Student: Which surface of the target does this minibinder cover?

Tutor: The target is an rRNA methyltransferase from Bacilli. The 70-residue binder lays its second and third helices across a target loop and the beginning of a neighbouring helix.

Student: Here is the target sequence: MRVVSGKFGSRSLKPVPGSKTRPTTDKVKESLFNMIGPFFNGGSFLDLYAGSGSVAIEAVSRGIDSAVLVDHQYLAIKTIKENVKMTKEMDAFRIYKMDSDMALNRFADKNDKFDYIFLDPPYKDQKMVDQLHIIKEKELLNEDGIVICETDDNVVLKDDVEGYDMVKQKKYGITIISIYRIKRG

And here is the starting binder: PSEEEMEAMRRLAQEWERRALELLKEKGIDDPDLIREVLETIQNIAEQASNVQSAEEQLQILYEMLKDLQ

How are substitutions judged?

Tutor: Every structure and every effect on binding is computed from a model of the interface, not measured. Each trial is compared with the parent sequence, the best design so far.

Student: Binder Glu37, in helix 2, rests against target Gln73, Tyr74 and Leu75 and hydrogen-bonds to the backbone of Tyr74 and Leu75. How does Glu37Lys affect the thermodynamic favourability of binding?

Tutor: It is predicted to go down sharply. The variant has no reliable placement on the target. Backbone NH groups at the start of a helix welcome a carboxylate, and positively charged lysine probably cannot take that role.

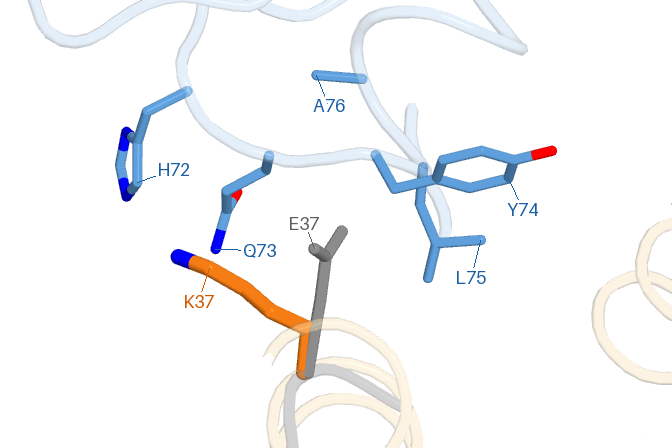
Glu37Lys is overlaid on the parent's pose, with the old side chain gray, the new one orange, and target His72, Gln73, Tyr74, Leu75 and Ala76 blue. Throughout, dashed lines are the polar contacts of just the one model drawn; the text goes by what most predictions agree on, which may be fewer bonds.

Student: Would Glu37Leu, replacing the same backbone-bonding glutamate, tighten or loosen the grip?

Tutor: Loosen it greatly, by prediction. No dependable binding mode emerges. Leucine is uncharged, so lysine's positive charge was probably not the whole problem.

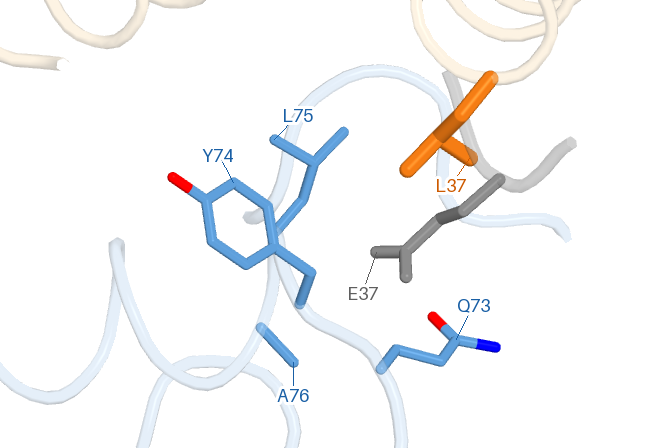
Glu37Leu is shown with target Gln73, Tyr74, Leu75 and Ala76.

Student: Binder Leu62, in helix 3, touches target Leu75. In which direction does binding move with Leu62Phe?

Tutor: Downward: modelled binding deteriorates severely. The docking becomes uncertain, perhaps because the rigid ring does not fit where leucine does.

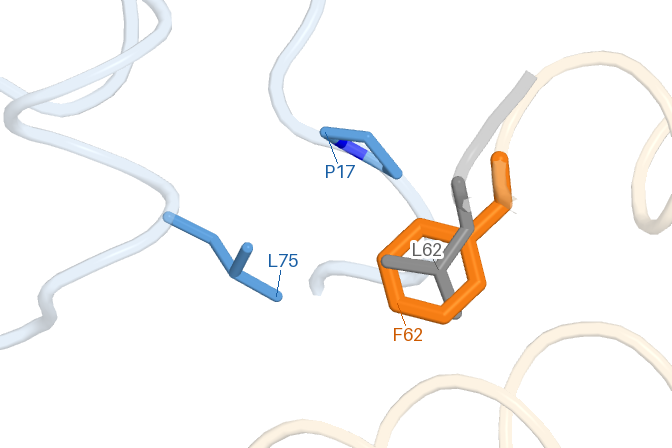
Leu62Phe is shown with target Pro17 and Leu75.

Student: Back at the glutamate that meets target Gln73, Tyr74 and Leu75, does Glu37Trp enhance binding?

Tutor: No, it greatly reduces predicted binding. No trustworthy complex forms in the model. A larger surface apparently cannot replace a hydrogen-bond acceptor.

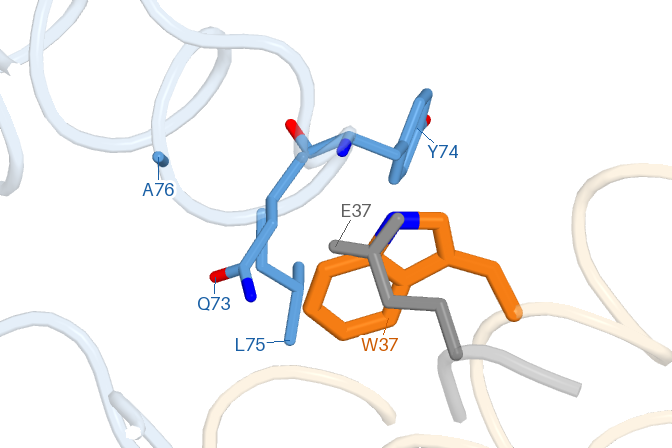
Glu37Trp appears beside target Gln73, Tyr74, Leu75 and Ala76.

Student: Binder Thr41, in helix 2, sits against target Pro17 and Leu75. If we make Thr41Trp, do we lose affinity?

Tutor: Yes, computed affinity falls steeply. The binder's position is left unresolved. Residue 41 faces the junction of the target's loop and helix, where an indole may hold the proteins apart.

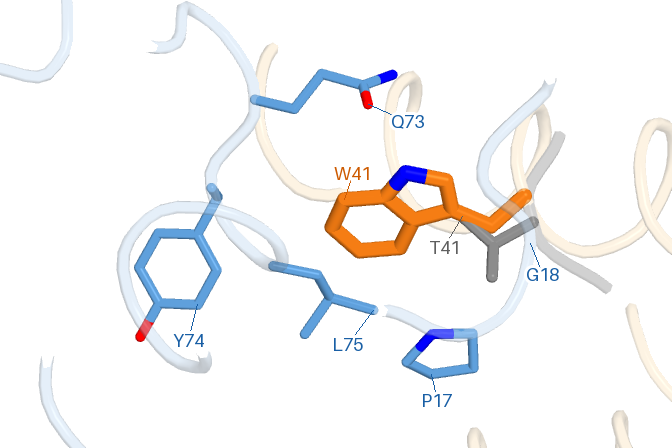
Thr41Trp is shown with target Pro17, Gly18, Gln73, Tyr74 and Leu75.

Student: Binder Ile45, a turn further along, covers target Gly18. Could Ile45Asn weaken the interaction?

Tutor: Yes, it is expected to weaken it greatly. There is no reliable pose to inspect, but glycine allows close packing against the backbone, which may suit nonpolar isoleucine better than an amide needing polar partners.

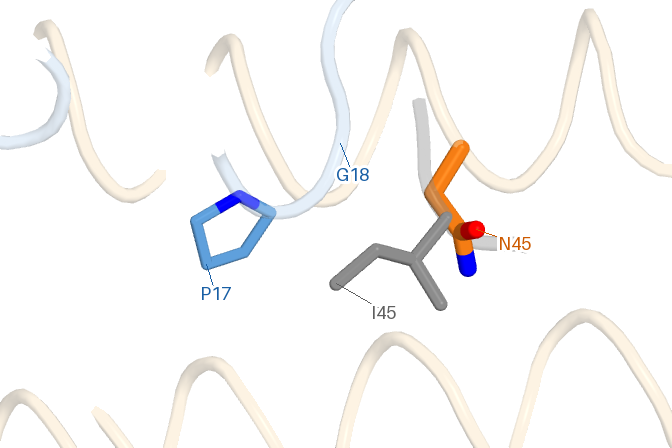
Ile45Asn appears beside target Pro17 and Gly18.

Student: Glu37Met puts a flexible chain where glutamate bonds to the target backbone. How is the favourability of binding affected?

Tutor: It drops a long way in the prediction. The placement is again uncertain. Methionine is roughly glutamate's size, which points to the carboxylate as the missing feature.

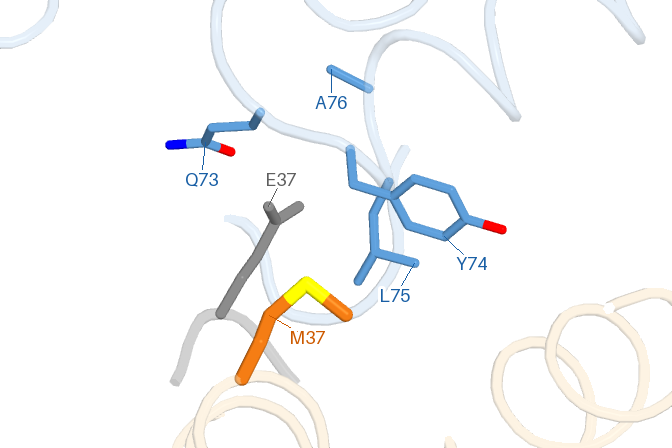
Glu37Met is shown with target Gln73, Tyr74, Leu75 and Ala76.

Student: Binder Leu34, early in helix 2, leans on target Tyr74. Would Leu34Pro tighten or loosen the grip?

Tutor: Loosen it, the model predicts, so the starting design remains the parent sequence. No convincing arrangement appears. Proline has less reach and may also distort the helix.

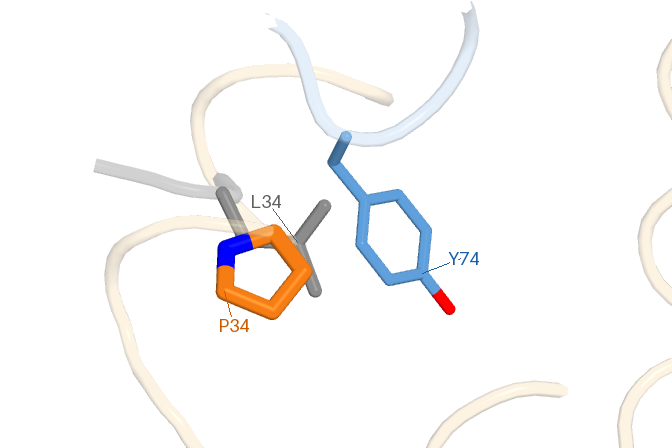
Leu34Pro appears beside target Tyr74.

Student: Binder Leu69, in the tail after helix 3, contacts target Tyr74 and Lys78. Which way does binding move with Leu69Phe?

Tutor: Upward: predicted binding improves, and Phe69 joins the parent sequence. The ring keeps those contacts and also reaches target Leu75, probably covering the hydrophobic patch more fully.

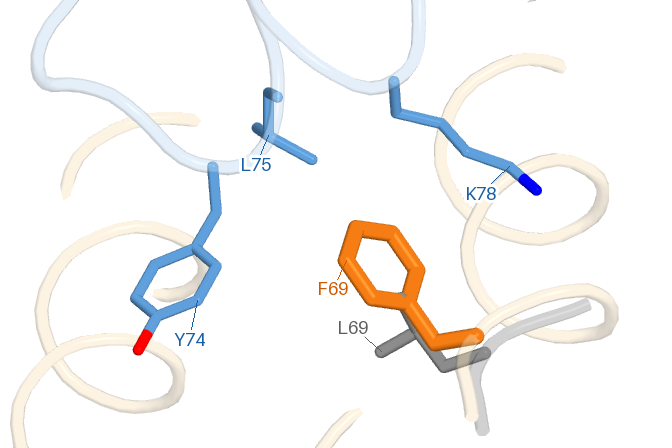
Leu69Phe is shown with target Tyr74, Leu75 and Lys78.

Student: On this new parent, does Leu34Trp, replacing the leucine against target Tyr74, enhance binding?

Tutor: No, it reduces modelled binding. Trp34 touches target Tyr74 and Leu75, but binder Glu37 loses its packing against Leu75. The indole may gain its contact by disturbing a more valuable one.

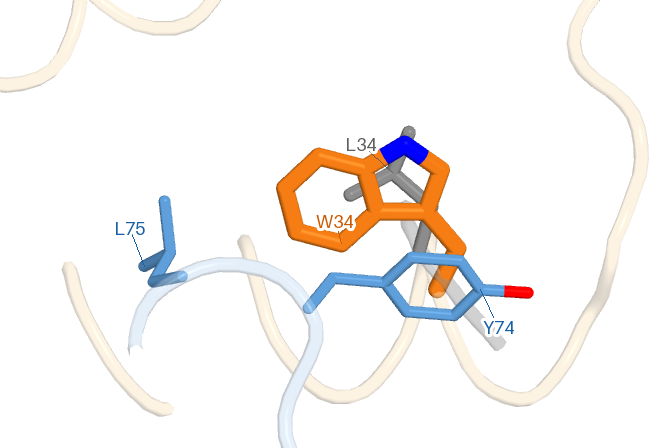
Leu34Trp appears beside target Tyr74 and Leu75.

Student: Binder Asn44, in helix 2, hydrogen-bonds to the backbone of target Gly18 and lies against Gly18 and Lys20. Does Asn44Ser cost affinity?

Tutor: No, predicted affinity is roughly kept, and the parent retains asparagine. Serine preserves the hydrogen bond and the Lys20 contact, suggesting that the lost packing against Gly18 matters little here.

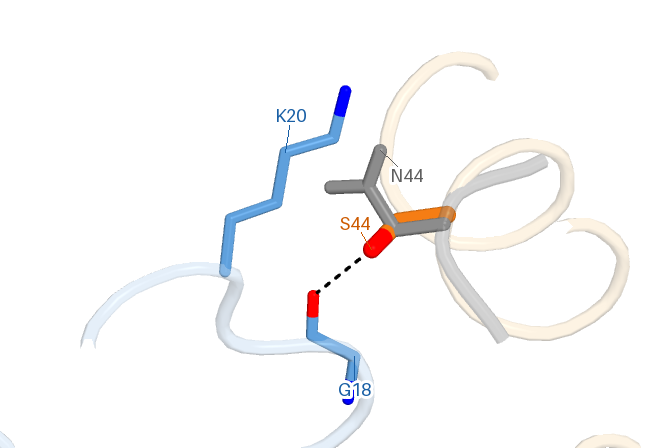
Asn44Ser is shown with target Gly18 and Lys20.

Student: Could Leu34Ile, swapping the leucine on target Tyr74 for its isomer, weaken the interaction?

Tutor: Yes, the computed interaction is much weaker. Ile34 only grazes Tyr74. Branching nearer the backbone probably draws its bulk away from the ring, so shape seems to count alongside hydrophobicity.

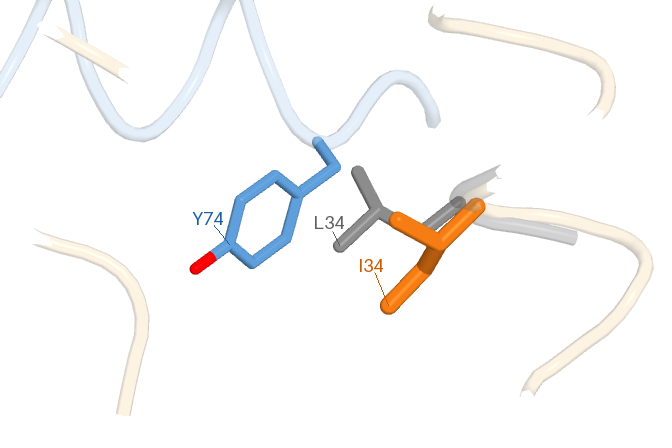
Leu34Ile appears beside target Tyr74.

Student: What does Thr41Leu, at the threonine touching target Pro17 and Leu75, do to the favourability of binding?

Tutor: It is predicted to fall sharply. The binder cannot be placed with confidence. As with tryptophan, the side chain is probably too large.

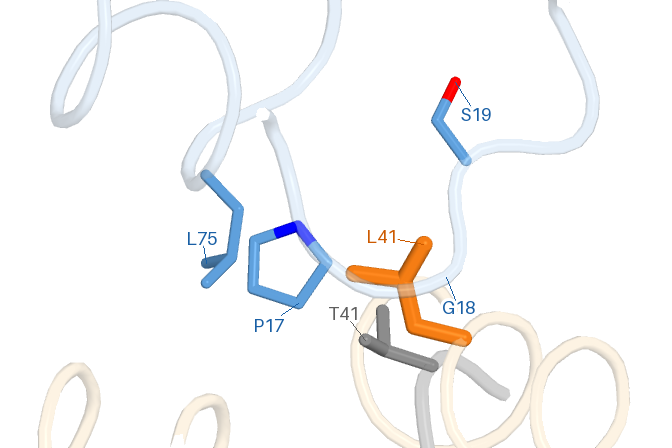
Thr41Leu is shown with target Pro17, Gly18, Ser19 and Leu75.

Student: Binder Asp31, in the loop before helix 2, hydrogen-bonds to target Tyr74. Would Asp31Trp tighten or loosen the grip?

Tutor: Likely neither, according to the prediction, so Asp31 stays. Tryptophan lies against Tyr74 instead, perhaps trading the hydrogen bond for packing of similar worth.

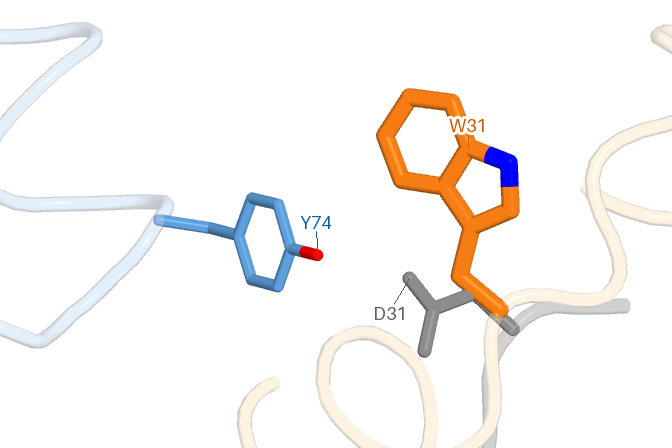
Asp31Trp appears beside target Tyr74.

Student: And in which direction does binding move with Thr41Ala, at that threonine against target Pro17 and Leu75?

Tutor: Upward: modelled binding improves, and Ala41 enters the parent sequence. Alanine touches target Gly18 instead. Elsewhere, binder Asp31 gains packing against target Tyr74, and binder Met65 against target Thr79. A smaller residue plausibly lets the binder settle closer, which also fits the leucine and tryptophan results.

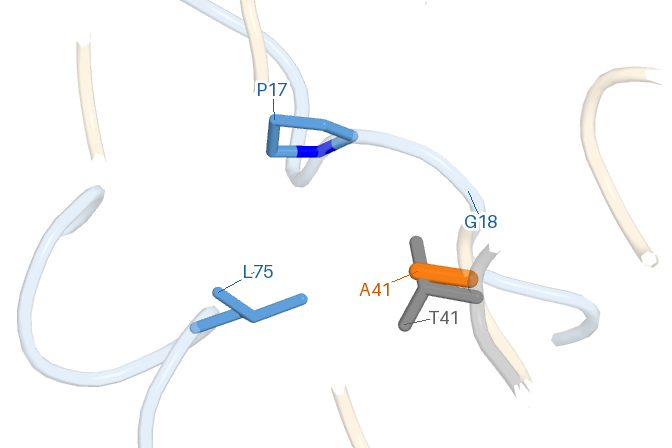
Thr41Ala is shown with target Pro17, Gly18 and Leu75.

Student: Which design is best overall?

Tutor: Thr41Ala/Leu69Phe, which is predicted to bind far better than the start and has a confidently modelled interface. Its sequence is: PSEEEMEAMRRLAQEWERRALELLKEKGIDDPDLIREVLEAIQNIAEQASNVQSAEEQLQILYEMLKDFQ

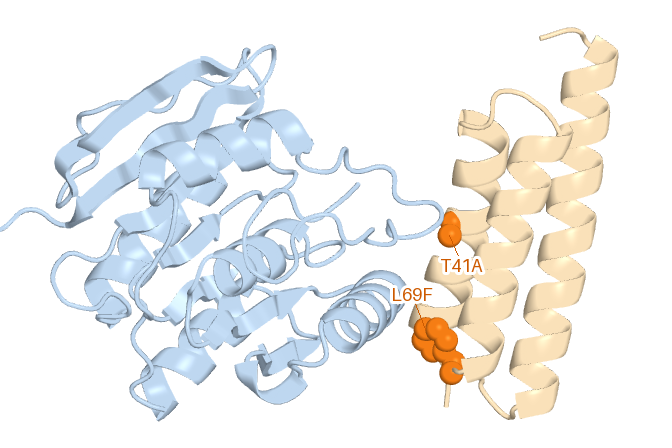
The whole complex shows the target in pale blue and the binder in pale orange, with the Thr41Ala/Leu69Phe side chains as orange spheres.

Student: So what does this target want from a binder?

Tutor: Against the target helix, the predictions favour glutamate at binder position 37, bonding to the backbone of target Tyr74 and Leu75. Around it they favour well-fitted hydrophobic side chains: leucine at 34 and 62, and phenylalanine at 69.

Against the target loop, they favour a small residue, alanine, at binder position 41 and nonpolar isoleucine at 45. Position 44 reaches the backbone with either asparagine or serine, and over by target Tyr74, position 31 accepts aspartate or tryptophan. Binder Gln48, Met65 and Asp68 also make contacts, but their preferences are untested.

The predictions argue against removing the carboxylate at 37, adding bulk at 41 or 62, putting asparagine at 45, or reshaping the leucine at 34.